Scientist: A binder for this site has to cover exposed hydrophobic side chains on a sheet and its neighbouring helices, while accommodating the polar groups among them. The target is the CRISPR-associated endonuclease Cas2 from Micromonosporaceae, and the binder is a 73-residue minibinder.

The target sequence is MQPSWWTVTFDLPDDRDRRQLTTLLRRHGVRVLYSVFTIHIGDAHLDRLLAASAERFTGGGHLLALPSCPDCETAGYGVPLEVLPEQGWAGW

The starting binder is QRLYYVGGELTEEIIEKFVKRMSDDAAIYFLSQLLHYAHREGDKELINKILKVAEKNPLYKEKIDEVYKRLTQ

Modelled complex:
Amino acid sequence: MQPSWWTVTFDLPDDRDRRQLTTLLRRHGVRVLYSVFTIHIGDAHLDRLLAASAERFTGGGHLLALPSCPDCETAGYGVPLEVLPEQGWAGW
Amino acid sequence: QRLYYVGGELTEEIIEKFVKRMSDDAAIYFLSQLLHYAHREGDKELINKILKVAEKNPLYKEKIDEVYKRLTQ
Repeated sequence: MQPSWWTVTFDLPDDRDRRQLTTLLRRHGVRVLYSVFTIHIGDAHLDRLLAASAERFTGGGHLLALPSCPDCETAGYGVPLEVLPEQGWAGW
Repeated sequence: QRLYYVGGELTEEIIEKFVKRMSDDAAIYFLSQLLHYAHREGDKELINKILKVAEKNPLYKEKIDEVYKRLTQ
């Protein structure tokens, strides 16, 4: 049980697919920008979440999750400090 | 930790599709995150795809070239 931060983005043409995925991602993090989420989740849990989501894409589309870089120049682009584990404060 | 992608192969065209649906701030953030990942993995092919996508927009090119320069110092 070693969660880490992930940047998740998607391009799903079907509105229902977008809403369903958004609901799942909001359980583990926050939406930082349009169709971009930052989530805190373990690798195995993320794999299951994304695989289950991909099985449900009725209109097709693309989903990408990549390990977040905490030292990148992302602080000014809607990644608030509360999504970082050791800060513990809220934004958005 | 390795990236997870659903939708076939992660091509230059697909990266561009993601970017075109984003605000400028989101696109720079996304390309920066992806570039950091590609550099960490030594994935030169992915690095090239990212740089080619960024080159199509002068603002993105400026910011992403700056990121890449810092990564390679």

Colleague: Every structure and outcome here comes from prediction, and none from a binding measurement. Each trial is compared with the best design so far, initially that starting binder.

Scientist: The first edit is glutamine 33 to leucine. In the binder's second helix, Gln33 hydrogen-bonds to the backbone of target Cys69. Would this strengthen the grip?

Colleague: No, the predicted grip weakens. Leucine touches Cys69 but cannot make that hydrogen bond. The pose shifts too, and binder Gln1 loses its hydrogen bond to target Asp43, so the cost may extend beyond the edited position.

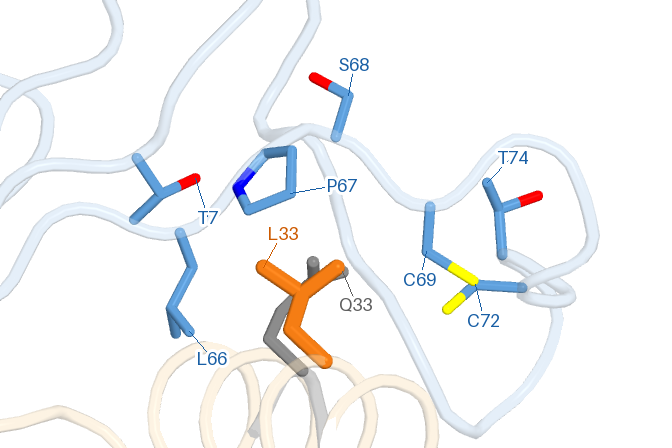
Glutamine 33 to leucine near target Cys69, with the old side chain gray, the new one orange and target residues blue. Each close-up shows one of several predicted models, with close polar atoms joined by dashes; the text follows the consensus of the predictions, so the two can differ.

Scientist: In the same helix, take aspartate 25 to glutamate with alanine 26 to serine. The originals touch target Tyr77 and Leu33, respectively. Is the pair expected to enhance or reduce affinity?

Colleague: It is expected to do neither. Glu25 reaches target Pro80 instead, and Ser26 stays against Leu33. Both substitutions are modest, which may explain the tolerance.

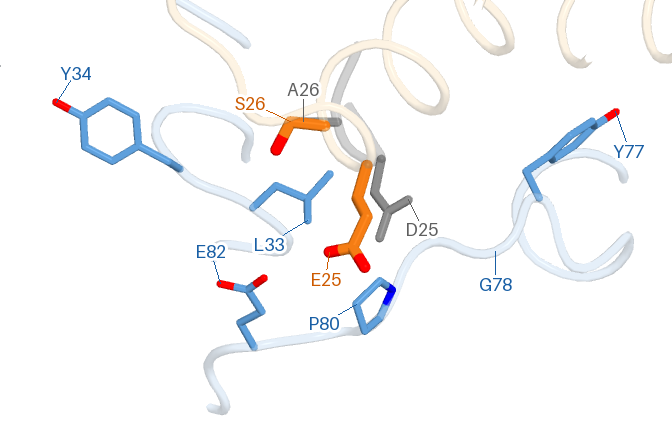
Aspartate 25 to glutamate and alanine 26 to serine, with target Leu33, Tyr77 and Pro80.

Scientist: Consider leucine 3 to phenylalanine with tyrosine 5 to lysine. Both originals rest on target Leu64; Leu3 also touches Leu66, and Tyr5, in the binder's strand, hydrogen-bonds to His62. Would binding be unaffected?

Colleague: No, it is predicted to drop. Phe3 moves to target Ser53, Ala54 and Leu63, while Lys5 forms salt bridges with Asp43 and Asp47. The pose changes and the backbone pairing rearranges, which probably costs more than the salt bridges return.

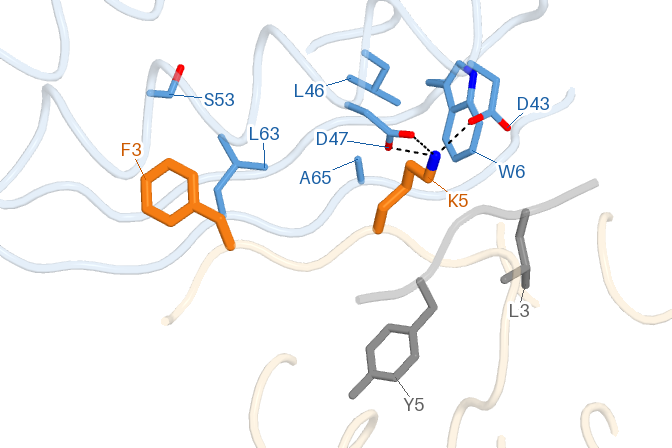
Leucine 3 to phenylalanine and tyrosine 5 to lysine near target Asp43, Asp47 and Leu63, with the old binder laid onto the new pose.

Scientist: How would you classify tyrosine 5 to valine with arginine 70 to histidine? Tyr5 has those His62 and Leu64 contacts, and Arg70, in the binder's fourth helix, forms a salt bridge with target Glu73.

Colleague: Predicted binding is essentially unchanged. Val5 only grazes target Leu63 and Leu64, and His70 has no lasting contact. Neither lost polar interaction seems essential, though a new hydrogen bond from binder Tyr4 to target Asp47 may compensate.

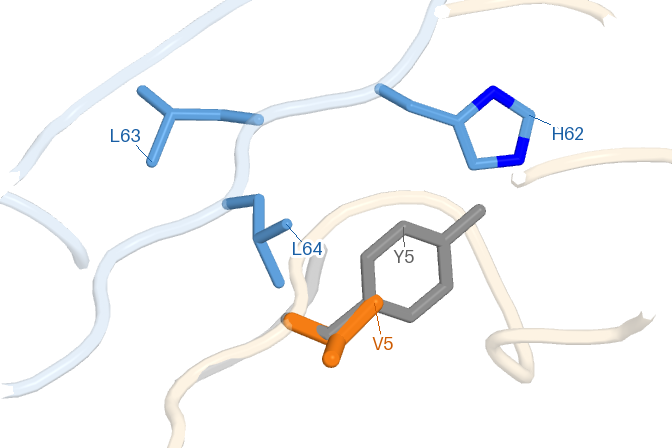
Tyrosine 5 to valine beside target His62, Leu63 and Leu64.

Scientist: Binder Tyr4 lies against target Leu50, hydrogen-bonds to the Ala51 backbone and pairs its own backbone with Ala65. How does tyrosine 4 to isoleucine compare?

Colleague: It probably outperforms the starting binder, and becomes the best design so far. Ile4 keeps the backbone pairing and settles against target Trp6 and Leu46. Its branched side chain favors strands and seems to fit this hydrophobic patch well enough to outweigh the lost hydrogen bond.

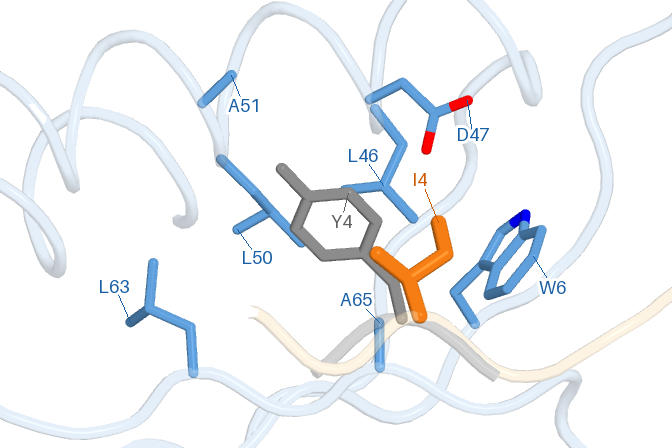
Tyrosine 4 to isoleucine among target Trp6, Leu46, Leu50 and Ala65.

Scientist: With Ile4 carried forward, would arginine 2 to alanine tighten the hold? This binder loop residue only brushes target Trp6 and Pro67.

Colleague: No, the modelled hold loosens. Alanine brushes the same residues, and binder Tyr29 loses touch with target Val32. The contacts offer no clear explanation.

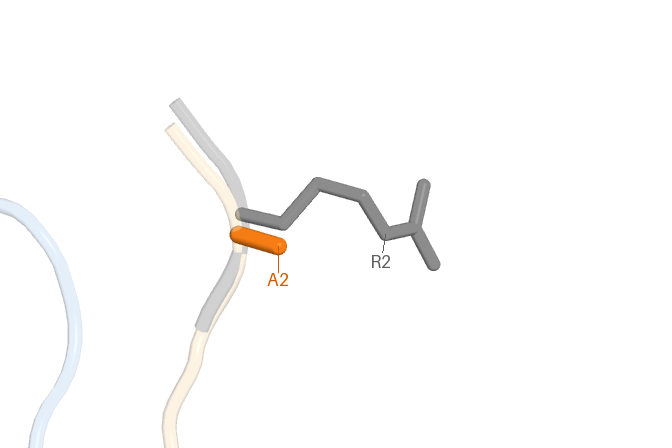
Arginine 2 to alanine, with no target residue near enough to draw.

Scientist: Arg21, in the binder's first helix, forms a salt bridge with target Asp11. Should arginine 21 to threonine raise or lower affinity?

Colleague: Neither is expected. Threonine hardly reaches target Asp11 or Tyr34. The bridge may be worth little because water competes for the charges, or because Arg21 also starts out near the like charge of target Arg18.

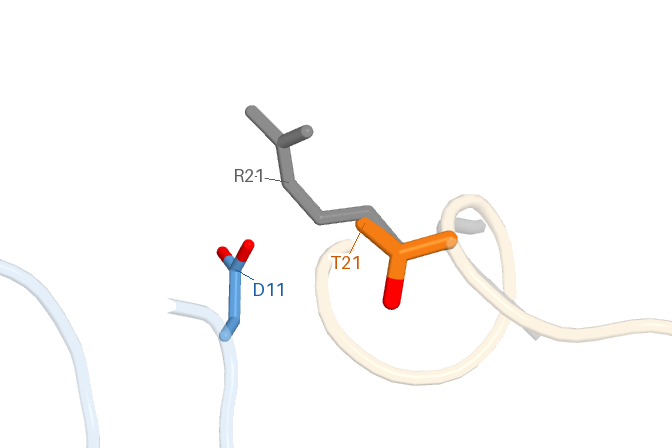
Arginine 21 to threonine beside target Asp11.

Scientist: Take phenylalanine 18 to tyrosine with glutamine 33 to isoleucine. Binder Phe18 covers target Thr9, Phe10, Asp11, His62 and Leu64, while Gln33 meets Cys69 and Cys72. Would binding stay the same?

Colleague: No, predicted binding falls sharply, and the binder cannot be placed reliably. There are no trustworthy contacts to interpret. The added hydroxyl might crowd the ring's site, and isoleucine cannot hydrogen-bond as glutamine does, but their effects cannot be separated.

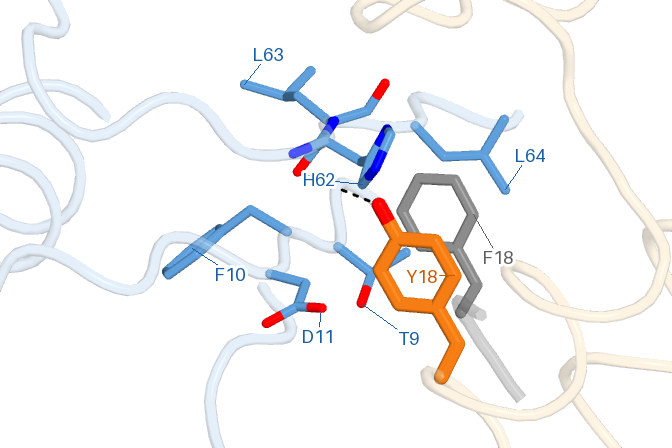
Phenylalanine 18 to tyrosine, with target Thr9, Phe10, His62 and Leu64.

Scientist: Binder Ile28 leans on target Tyr77 from the second helix. Does isoleucine 28 to lysine leave binding increased, decreased or unchanged?

Colleague: About unchanged, by the prediction. Lysine finds no stable partner on the target, suggesting that the Tyr77 contact from this position is peripheral.

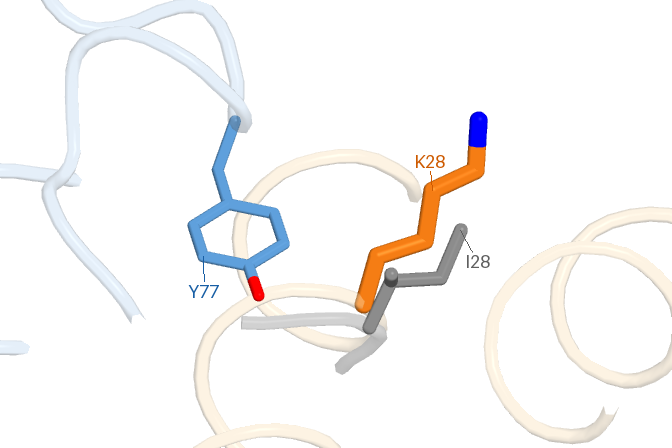
Isoleucine 28 to lysine near target Tyr77.

Scientist: How does alanine 26 to valine compare with the best design so far? The binder's alanine touches only target Leu33.

Colleague: It probably does better, and is carried forward. Val26 contacts both Leu33 and Val36 of the target. Since serine brought no evident gain in its paired trial, added hydrophobic bulk is the likely benefit.

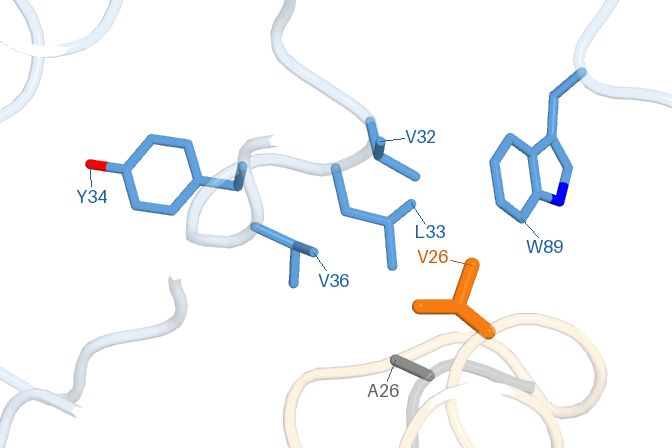
Alanine 26 to valine beside target Val32, Leu33 and Val36.

Scientist: Binder Val6 touches target Ala54 and pairs its backbone with Leu63. Would valine 6 to glutamine strengthen binding?

Colleague: No, predicted binding stays roughly where it was. Gln6 loses the Ala54 contact but retains the backbone hydrogen bond, which may be what keeps the strand seated.

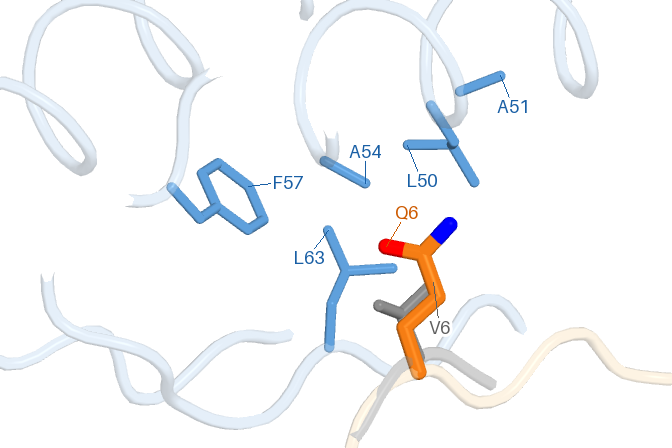
Valine 6 to glutamine near target Ala54 and Leu63.

Scientist: What is expected of leucine 34 to isoleucine? In the binder's second helix, Leu34 rests on target Leu66.

Colleague: It is expected to reduce affinity. Ile34 still touches Leu66, so the contacts don't explain it. Isoleucine branches next to the backbone, which may suit this helical position less well.

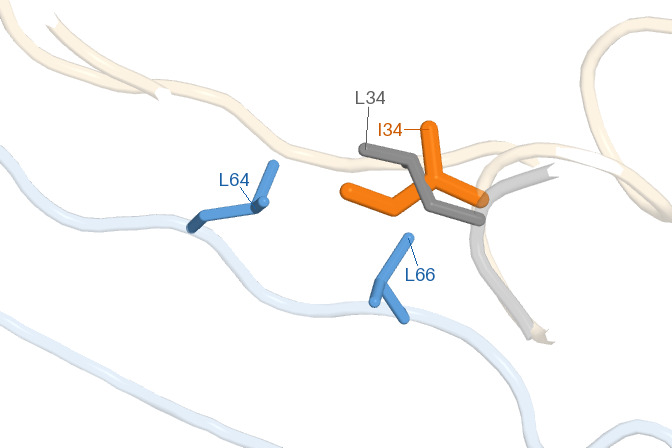
Leucine 34 to isoleucine beside target Leu64 and Leu66.

Scientist: Would aspartate 25 to isoleucine with leucine 34 to valine leave binding intact? Binder Asp25 now just skims target Tyr77, and Leu34 has its Leu66 contact.

Colleague: No, a large drop is predicted. Ile25 reaches target Val83 and Val34 keeps Leu66, but binder Phe30 loses target Thr9. Valine shares isoleucine's branching, so position 34 is a suspect, though Ile25 may contribute.

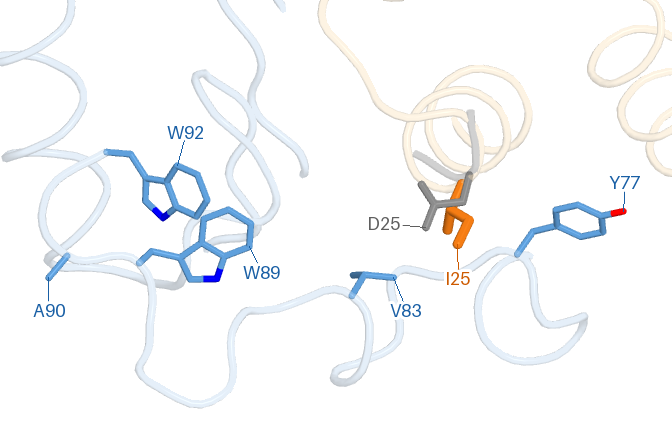
Aspartate 25 to isoleucine with target Tyr77, Val83 and Trp89.

Scientist: How would you classify glutamine 1 to tyrosine with phenylalanine 18 to leucine? Binder Gln1 hydrogen-bonds to target Ser4 and Asp43 and touches Trp6 and Pro67. Phe18 spans Thr9 to Asp11 and His62 to Leu64.

Colleague: Predicted binding is greatly decreased. Tyr1 gives up those hydrogen bonds and touches target Leu64, while Leu18 retains only Thr9, Phe10 and Leu64. Losing either the polar anchor or the ring's broad coverage could be responsible.

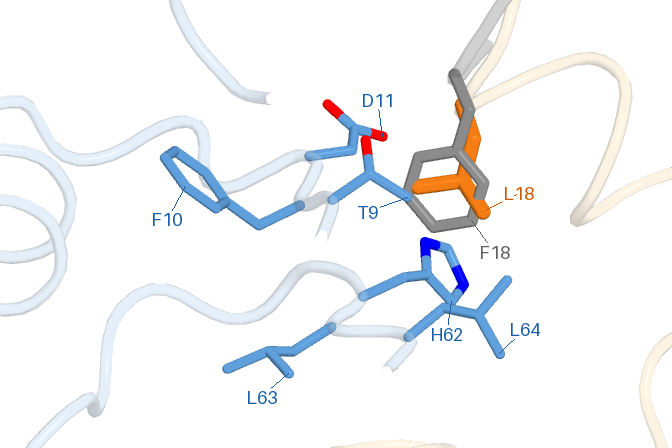
Phenylalanine 18 to leucine among target Thr9, Phe10, His62 and Leu64.

Scientist: From the second helix, binder Phe30 lies across target Thr9, Leu64 and Leu66. How does phenylalanine 30 to leucine fare?

Colleague: It probably underperforms the best design so far. Leu30 scarcely reaches Leu66, and binder Gln1 loses its bond to target Asp43. Leucine is hydrophobic too, but apparently too small to span this part of the sheet.

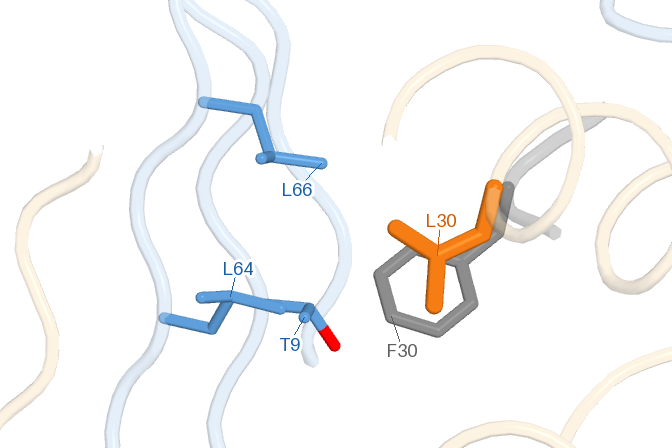
Phenylalanine 30 to leucine over target Thr9, Leu64 and Leu66.

Scientist: Would valine 6 to isoleucine with valine 26 to isoleucine improve the grip? The binder's Val6 touches target Ala54, and Val26 touches Leu33 and Val36.

Colleague: Yes, the computed grip strengthens, and both edits are carried forward. Ile6 adds target Leu50 while keeping Ala54 and its backbone pairing. Ile26 contacts Val32 and Leu33. The extra carbon may fill space at either position, so neither takes sole credit.

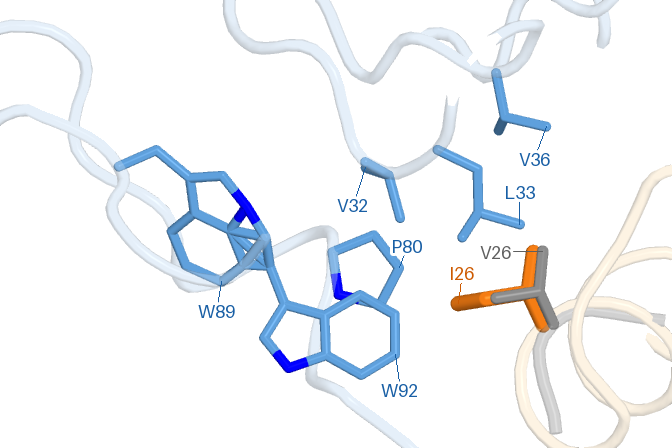
Valine 26 to isoleucine among target Val32, Leu33 and Val36.

Scientist: Consider tyrosine 5 to phenylalanine with phenylalanine 30 to histidine. Binder Tyr5 hydrogen-bonds to target His62 and touches Leu63 and Leu64; Phe30 covers Thr9, Leu64 and Leu66. Enhancing or reducing?

Colleague: The pair is expected to be strongly reducing. Phe5 keeps the packing without the hydrogen bond, while the smaller, more polar His30 makes only glancing contact. Valine was tolerated at position 5 and leucine was not at 30, so I suspect the histidine, although this trial cannot isolate it.

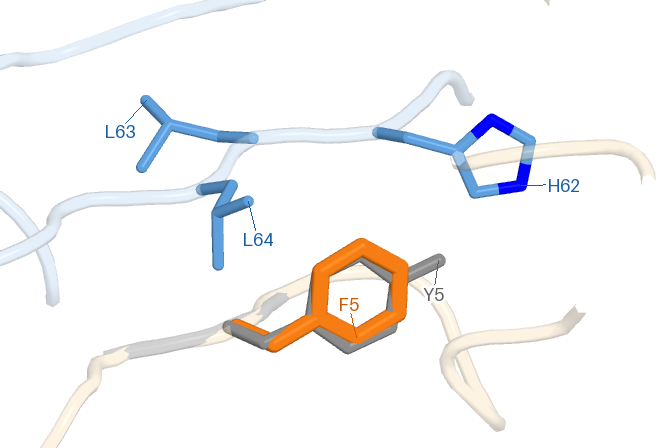
Tyrosine 5 to phenylalanine beside target His62, Leu63 and Leu64.

Scientist: Would methionine 22 to isoleucine with arginine 70 to histidine leave binding unaffected? Met22, in a binder loop, now touches target Thr9, Leu33 and Val36. Arg70 no longer has a consistent contact.

Colleague: No, predicted binding drops steeply. Neither new residue keeps hold of the target. His70 was tolerated in an earlier pair, which points tentatively to the loss of methionine's long, flexible reach.

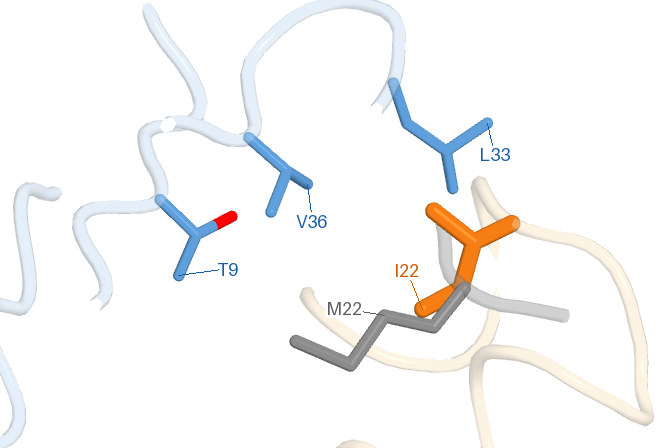
Methionine 22 to isoleucine near target Thr9, Leu33 and Val36.

Scientist: Which design is best overall?

Colleague: The one with isoleucine at binder positions 4, 6 and 26. It is predicted to bind far better than the start, with a confidently modelled interface.

Its sequence is QRLIYIGGELTEEIIEKFVKRMSDDIAIYFLSQLLHYAHREGDKELINKILKVAEKNPLYKEKIDEVYKRLTQ

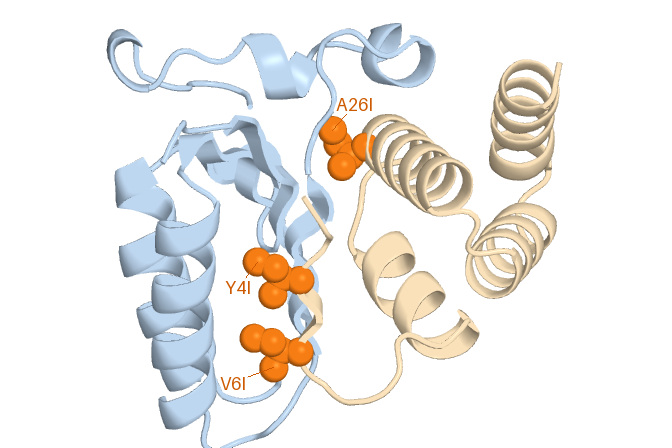
The final complex, with the target pale blue, the binder pale orange and the side chains that differ from the start as orange spheres.

Scientist: So what does this target want from a binder?

Colleague: The predictions favor a strand paired with the target's Leu63 and Ala65 backbone, with branched hydrophobic side chains at binder positions 4 and 6 facing Trp6, Leu46, Leu50 and Ala54. They favor a medium-sized hydrophobic residue at 26 against target Leu33, phenylalanine at 30 across the sheet, and leucine at 34 on Leu66. They also favor keeping polar Gln33 and, on the less certain evidence of paired edits, Gln1, Phe18 and Met22.

Binder positions 21 and 28 look more forgiving, and salt bridges bring little evident benefit. The predictions argue against disturbing the strand pairing, trimming Arg2 to alanine, shrinking the phenylalanines, or placing a side chain that branches next to the backbone at position 34.